User: The target is a bacterial phosphohydrolase with this sequence: MTSGPDTDPRAYPTRPWVGVGAIVIHAGRVLMVKRAKPPEQGKWSLPGGSLDLGETCAEAAIREVAEETGIVAEAVSVLTAVDRIDRDADGAVQYHYLLVDVVARYVSGEPVAGDDALEAAWIPVDRLDQHGIWDETRRVILMAAGIE

The starting design is a 69-residue minibinder: NSLVEEYKEILEELEALSDELFERMQEIRATGGDPEEYQTLLKMWLAVLSAQVIVYRLLQKEKAAEAAQ

Computed backbone of the complex, before any changes:
């Protein structure tokens, strides 16, 4: 049985990846994207992606928001970090991300889904439980909104 | 429709306050100012965000009540 990431370069890593998520809340709604690719295919998540070499987390958050949704935003602060560790049926680490969540303010634009997203939309913060959102993503959004 | 208009006005005022807080935060960041003042402003900015979520919910509820008339 072979192991390792021969079809997905992010599976079975030799070290954790750093990911950045952007929390953009505007007029009571949070900017979300419906993922096009595994592991979260078909599920709503924060705009975001891998931190590029030479980028700050603030820069990555703003870049990913623009790329995935077309929205222009400005970074305000790093809010928190979350460990995402997914294990396969054998207990081996299949995915390992350190996810840094950046709160940003909306500047302009209307959401239009980019390359890595099936949909981009404003979702009311009080309806997050209706969209199959990962519990940790919901928690950090509510933390930013002062609810948890 | 006065409640709907009141909630819309409150959201506009909260947006203006959010902009003012953000501008002051950016000034402090740019000049290397007091980090305690920055953290206080950040907490205020986040509180405004929370208020927007609450008022948005109230607006949607009131709009639904008006549509049912």
């Amino acid at each position: 049985m072979t192991s390792g990431p021969d079809t997905d370069p992010r599976a079975y890593p030799t070290r954790p990846w750093v990911g950045v998520g952007a929390i953009v809340i505007h007029a009571g709604r949070v900017l979300m994207v419906k993922r096009a690719k595994p592991p979260e295919q078909g599920k709503w998540s924060l705009p975001g992606g891998s931190l590029d070499l030479g980028e700050t987390c603030a820069e990555a958050a703003i870049r990913e928001v623009a790329e995935e949704t077309g929205i222009v935003a400005e970074a305000v602060s790093v809010l928190t970090a979350v460990d995402r560790i997914d294990r396969d049926a054998d207990g081996a680490v299949q995915y390992h991300y350190l996810l840094v969540d950046v709160v940003a303010r909306y500047v302009s634009g209307e959401p239009v889904a980019g390359d890595d997203a099936l949909e981009a939309a404003w979702i009311p913060v009080d309806r997050l439980d209706q969209h199959g959102i990962w519990d940790e993503t919901r928690r950090v959004i509510l933390m930013a909104a002062g609810i948890e | 429709n006065s409640l709907v208009e009141e909630y819309k006005e409150i959201l506009e005022e909260l947006e203006a306050l959010s902009d003012e807080l953000f501008e002051r935060m950016q000034e402090i960041r740019a000049t290397g100012g007091d980090p305690e003042e920055y953290q206080t402003l950040l907490k205020m900015w986040l509180a405004v965000l929370s208020a927007q979520v609450i008022v948005y919910r109230l607006l949607q509820k009131e709009k639904a009540a008006e549509a049912a008339q």

Where do the two meet?

Expert: Two binder helices lie across target strand residues that include I25, E74, V76, S77, V103 and R105. The second helix also reaches helical A145 and loop residues A27, G28, V125 and D126. Every structure and outcome here is a computed prediction, untested by experiment.

User: The first trial is L42->F, in the binder's second helix, where leucine rests against target S77. For predicted binding, is it an upgrade or a downgrade?

Expert: Neither; a sideways move. The ring reaches target V76 as well as S77. Elsewhere, binder L46 meets target A144 and binder R57 forms a salt bridge with target D126. These additions bring no clear gain, so the starting design remains the current lead.

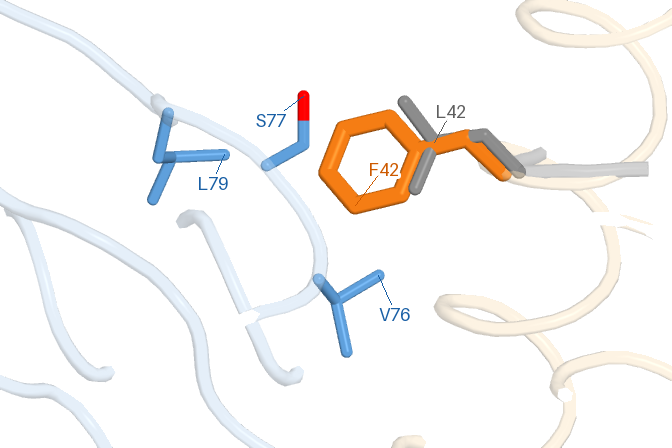
L42->F beside target V76, S77 and L79, with the old side chain gray, the new one orange and target residues blue. Each close-up shows one of several predicted models, with close polar atoms joined by dashes; the text follows the consensus of the predictions, so the two can differ.

User: Binder Y56, in the second helix, lies against target A27, G28, R29 and P124 and hydrogen-bonds to that R29. True or false: Y56->F strengthens predicted binding.

Expert: False; it is essentially unchanged, and tyrosine stays. Phenylalanine keeps all four neighbors but loses the hydrogen bond, suggesting that the hydroxyl adds little.

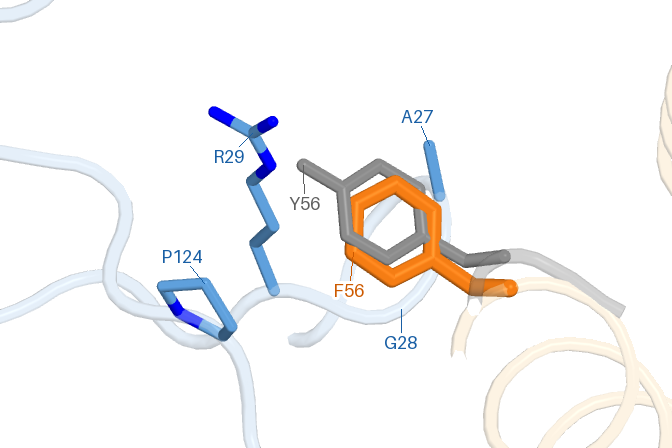
Y56->F with target A27, G28, R29 and P124.

User: The binder's own R29, in the first helix, hydrogen-bonds to the backbone of target V76. How would binding shift with R29->N?

Expert: It is predicted not to shift, so the edit is dropped. The shorter asparagine makes no lasting contact with the target, while binder R57 gains the salt bridge to target D126. Either the lost bond is worth little or the bridge offsets it.

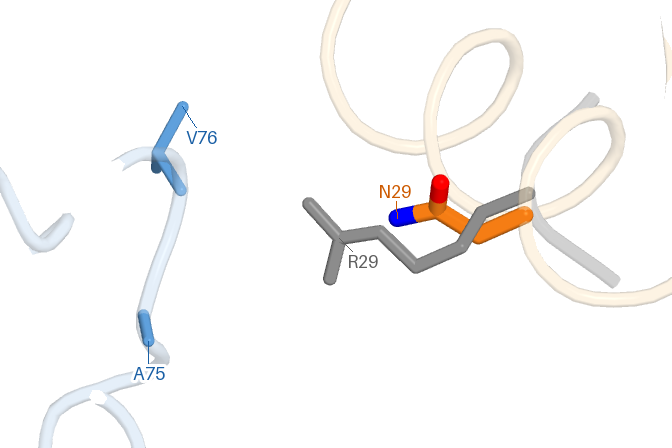
Binder R29->N with target A75 and V76.

User: Binder R57, late in the second helix, leans on target D126. Will the target be bound less tightly after R57->H?

Expert: No, about equally tightly in the prediction, and arginine stays. Histidine still touches D126 and hydrogen-bonds to it, so it seems an adequate partner for this acidic loop residue.

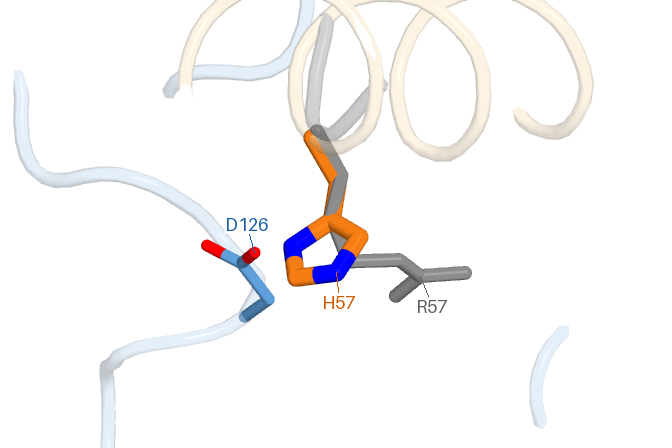
R57->H with target D126.

User: Binder Q52, in the second helix, only grazes target G28. In what direction, if any, would Q52->S move binding?

Expert: No direction; predicted binding stays put. Serine has no consistent target contact, but there was probably little to lose. The current lead is unchanged.

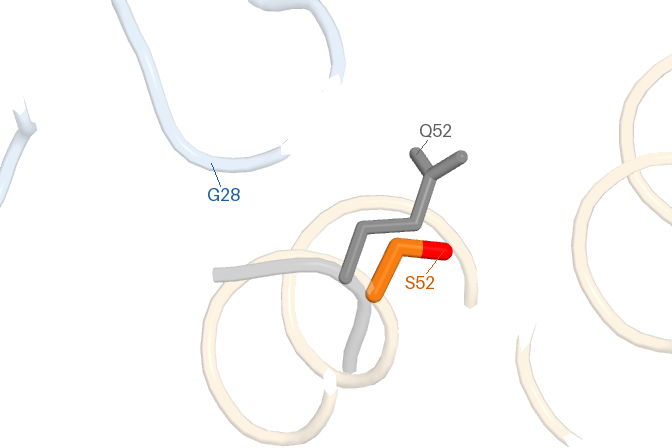
Q52->S with target G28.

User: Binder S50, midway along the second helix, hydrogen-bonds to the backbone of target A145. Does S50->A compromise recognition?

Expert: No, predicted recognition improves, and this becomes the current lead. Alanine just brushes A145, and binder L46 now sits against target A144. Alanine favors helices and has no hydroxyl to strip of water, which may outweigh the lost bond.

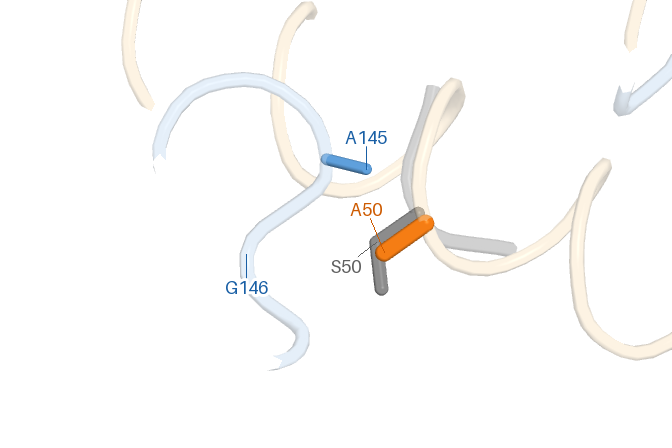
S50->A with target A145 and G146.

User: Binder S18, in the first helix, has no regular contact with the target. Is S18->L an upgrade or a downgrade?

Expert: A predicted upgrade, carried forward with A50. Leucine makes no regular target contact either, but binder L11 now meets target A27 and binder E15 hydrogen-bonds to target H26. The effect looks indirect: leucine may steady the first helix or adjust how it sits.

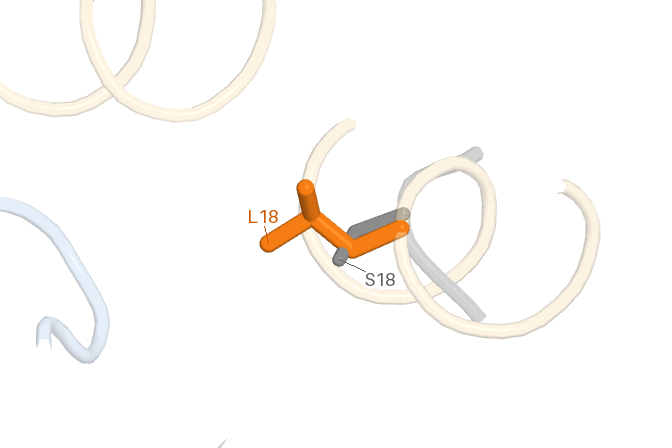
S18->L, with no target residue near enough to be drawn.

User: In the current lead, binder Q52 touches target A27 and hydrogen-bonds to its backbone. True or false: Q52->E strengthens predicted binding.

Expert: False; it stays much the same, and glutamine remains. Glutamate keeps both interactions, and binder E15 adds a hydrogen bond to the A27 backbone. With serine also neutral earlier, this position appears tolerant.

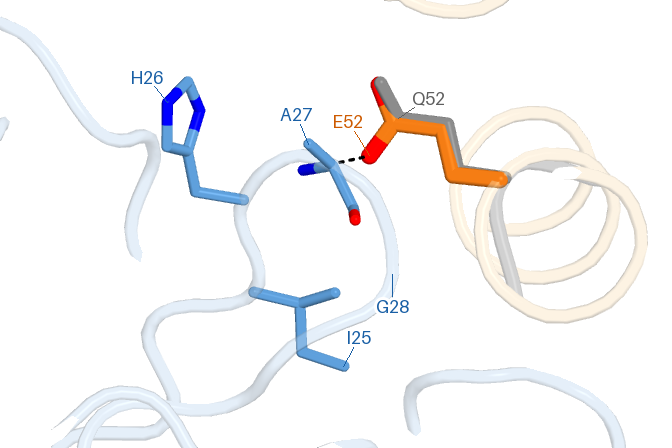
Q52->E with target I25, H26, A27 and G28.

User: Binder R57 now both touches target D126 and forms a salt bridge with it. How would binding shift with R57->Y?

Expert: It is predicted to weaken, so the edit is dropped. Tyrosine still touches D126 but cannot make a salt bridge, and binder L11 leaves target A27. Since histidine hydrogen-bonded to D126 and was tolerated earlier, some polar link to the aspartate is probably what helps.

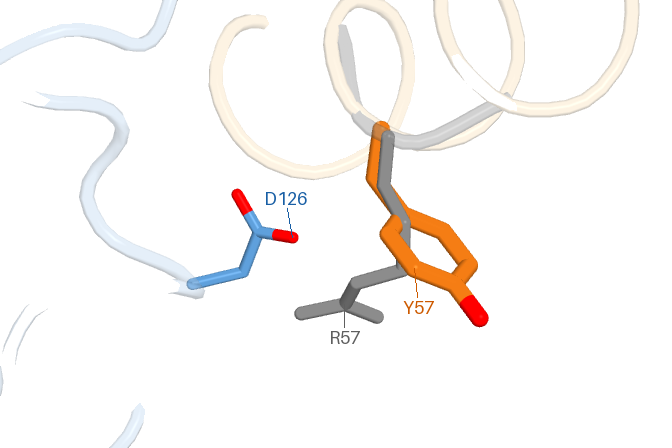
R57->Y with target D126.

User: Binder L11, in the first helix, rests on target A27. Will the target be bound less tightly after L11->V?

Expert: Yes, less tightly by prediction, and leucine stays. Valine loses touch with the target. Three other binder contacts go too: E15 with target H26, W45 with target R105 and Q52 with target A27. Valine is shorter and less suited to a helix, which may loosen this edge of the interface.

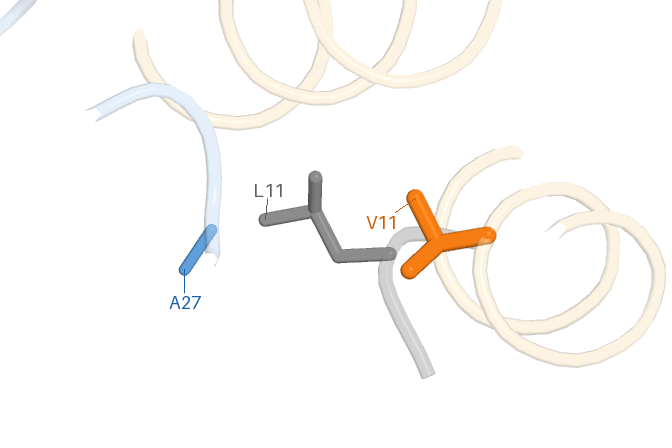
L11->V with target A27.

User: Binder L49, in the second helix, sits against target I25. In what direction, if any, would L49->Q move binding?

Expert: Downward, the prediction says, so leucine is kept. Glutamine still touches I25 and hydrogen-bonds to the backbone of target A144, but binder L11, E15 and Q52 lose contacts at target H26 and A27. One hydrogen bond probably cannot repay placing a polar amide against a greasy isoleucine.

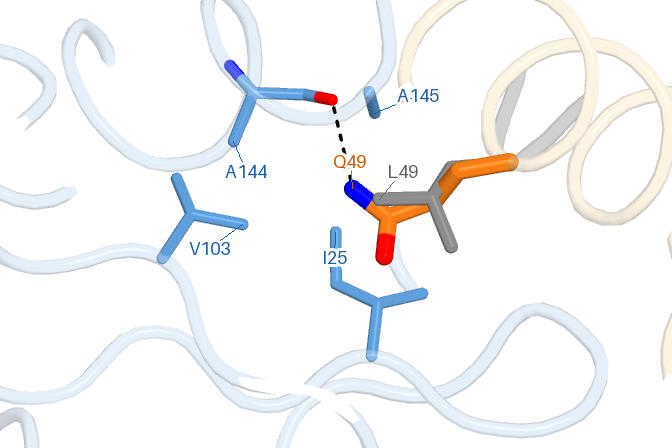
L49->Q with target I25, V103, A144 and A145.

User: Binder L42 still rests against target S77. Does L42->R compromise recognition?

Expert: Yes, predicted recognition is severely compromised, and the edit is dropped. Arginine touches S77 and hydrogen-bonds to it, but binder Q52 loses its packing against target A27, as does binder V53 against target G28. A charge is likely costly among target V76, V78 and L79.

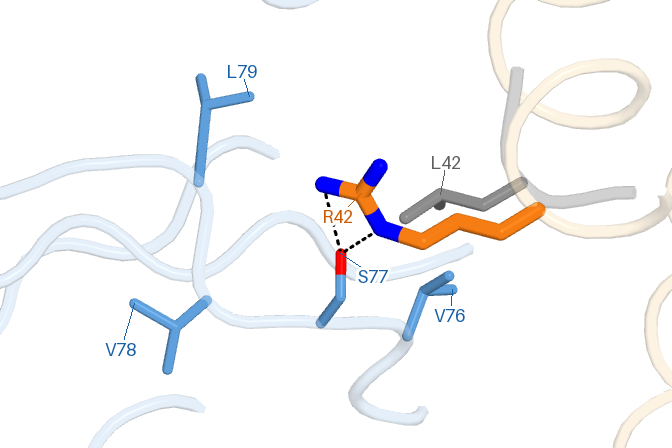
L42->R with target V76, S77, V78 and L79.

User: Binder L46, in the second helix, contacts target A144. Is L46->W an upgrade or a downgrade?

Expert: A large predicted downgrade, so leucine stays. Tryptophan lies against target L79 instead. Binder Y38 loses its hydrogen bond to the backbone of target V76, and binder L11 parts from target A27. The double ring may be too bulky for leucine's space and so disturb the fit.

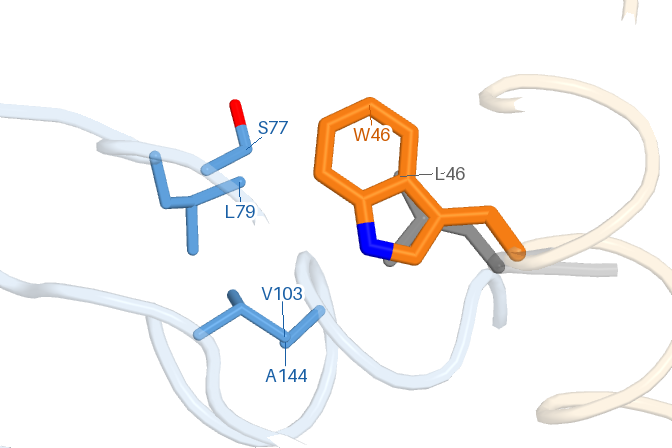
L46->W with target S77, L79, V103 and A144.

User: The next trial repeats L42->F, now with L18 and A50 present and binder L42 still touching target S77. True or false: it strengthens predicted binding.

Expert: True, it improves, and F42 joins the current lead. The ring covers target V76, S77 and V103, although binder L11, E15 and Q52 lose contacts at target H26 and A27. Reaching V103, which it did not do in the first trial, may make the difference. An edit's value can depend on the rest of the binder.

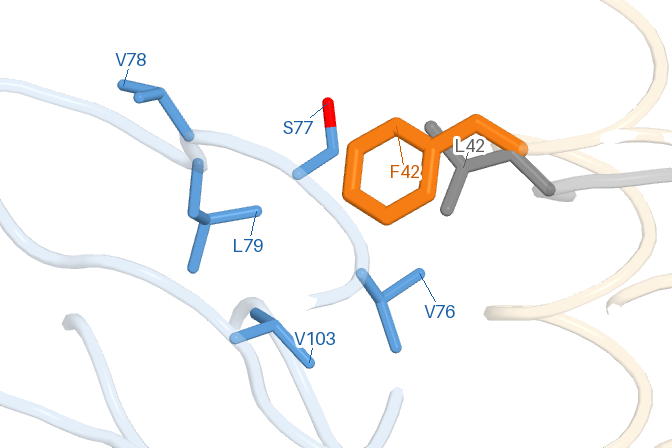
L42->F with target V76, S77, V78, L79 and V103.

User: Binder V53, in the second helix, nestles against target G28 and V125. How would binding shift with V53->Q?

Expert: It is expected to weaken sharply, so valine stays. Glutamine hydrogen-bonds to the G28 backbone and touches target I25, but gives up valine's packing against G28 and V125. A longer, polar side chain seems a poor substitute for that close nonpolar fit.

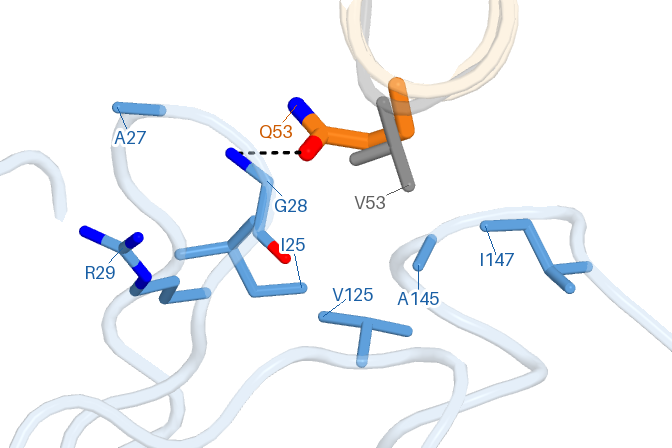
V53->Q with target I25, A27, G28, R29, V125, A145 and I147.

User: Binder W45, in the second helix, now lies against target V76 and V103. Will the target be bound less tightly after W45->Y?

Expert: No, more tightly in the prediction, and the edit is kept. Tyrosine touches only V76, but binder L11 regains target A27, binder E15 again hydrogen-bonds to target H26, and binder Y38 hydrogen-bonds to target S77. Beside F42, a smaller ring may let the helices settle better.

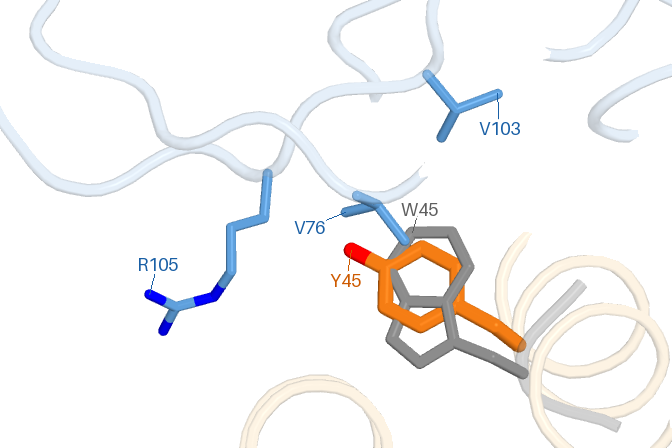
W45->Y with target V76, V103 and R105.

User: Binder V53 still contacts target G28 and V125. In what direction, if any, would V53->W move binding?

Expert: Steeply downward in the prediction, and the edit is dropped. Tryptophan keeps both neighbors and adds target D126 and I147, but binder L49 loses target I25, and binder L11 and E15 lose target A27 and H26. Its bulk probably wedges the partners apart. Together with the glutamine result, this points to a spot for something compact.

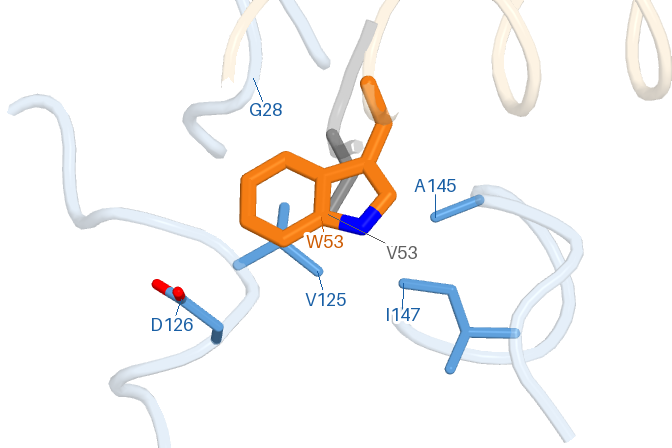
V53->W with target G28, V125, D126, A145 and I147.

User: Which design comes out best overall, and what does this target want from a binder?

Expert: The best carries S18->L, L42->F, W45->Y and S50->A. It is predicted to bind far better than the start, with a confidently modelled interface: NSLVEEYKEILEELEALLDELFERMQEIRATGGDPEEYQTLFKMYLAVLAAQVIVYRLLQKEKAAEAAQ

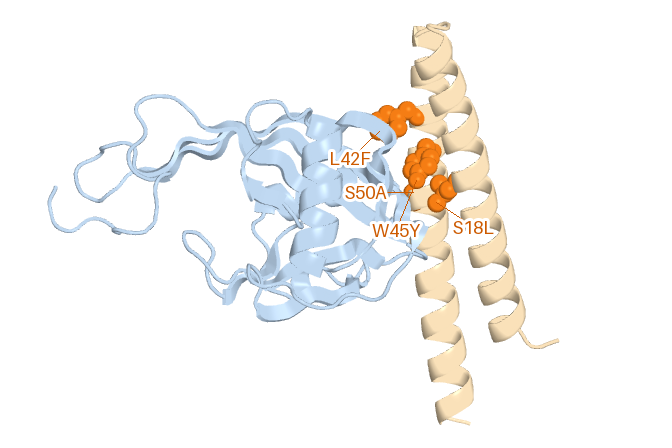
The final complex, with the target pale blue, the binder pale orange and side chains that differ from the start as orange spheres.

The predictions favor a mostly nonpolar, carefully sized face on the binder's second helix. That means F42 over target V76, S77, L79 and V103, Y45 at target V76, L46 at target A144, L49 at target I25, A50 at target A145, and compact V53 at target G28 and V125. Further along, binder position 56 accepts either tyrosine or phenylalanine, and 57 seems to want a polar partner for target D126.

On the binder's first helix, they favor L11 reaching target A27 and L18 in an apparently supporting role. Binder D19 pairs with target R105 and binder F22 covers target E74, V76 and R105, though no trial tests either. Binder positions 29 and 52 look forgiving.

They disfavor arginine at binder position 42, glutamine at 49 or 53, tryptophan at 46 or 53, valine at 11 and tyrosine at 57. On this surface, an extra hydrogen bond or a bigger side chain is not predicted to make up for a disturbed nonpolar fit.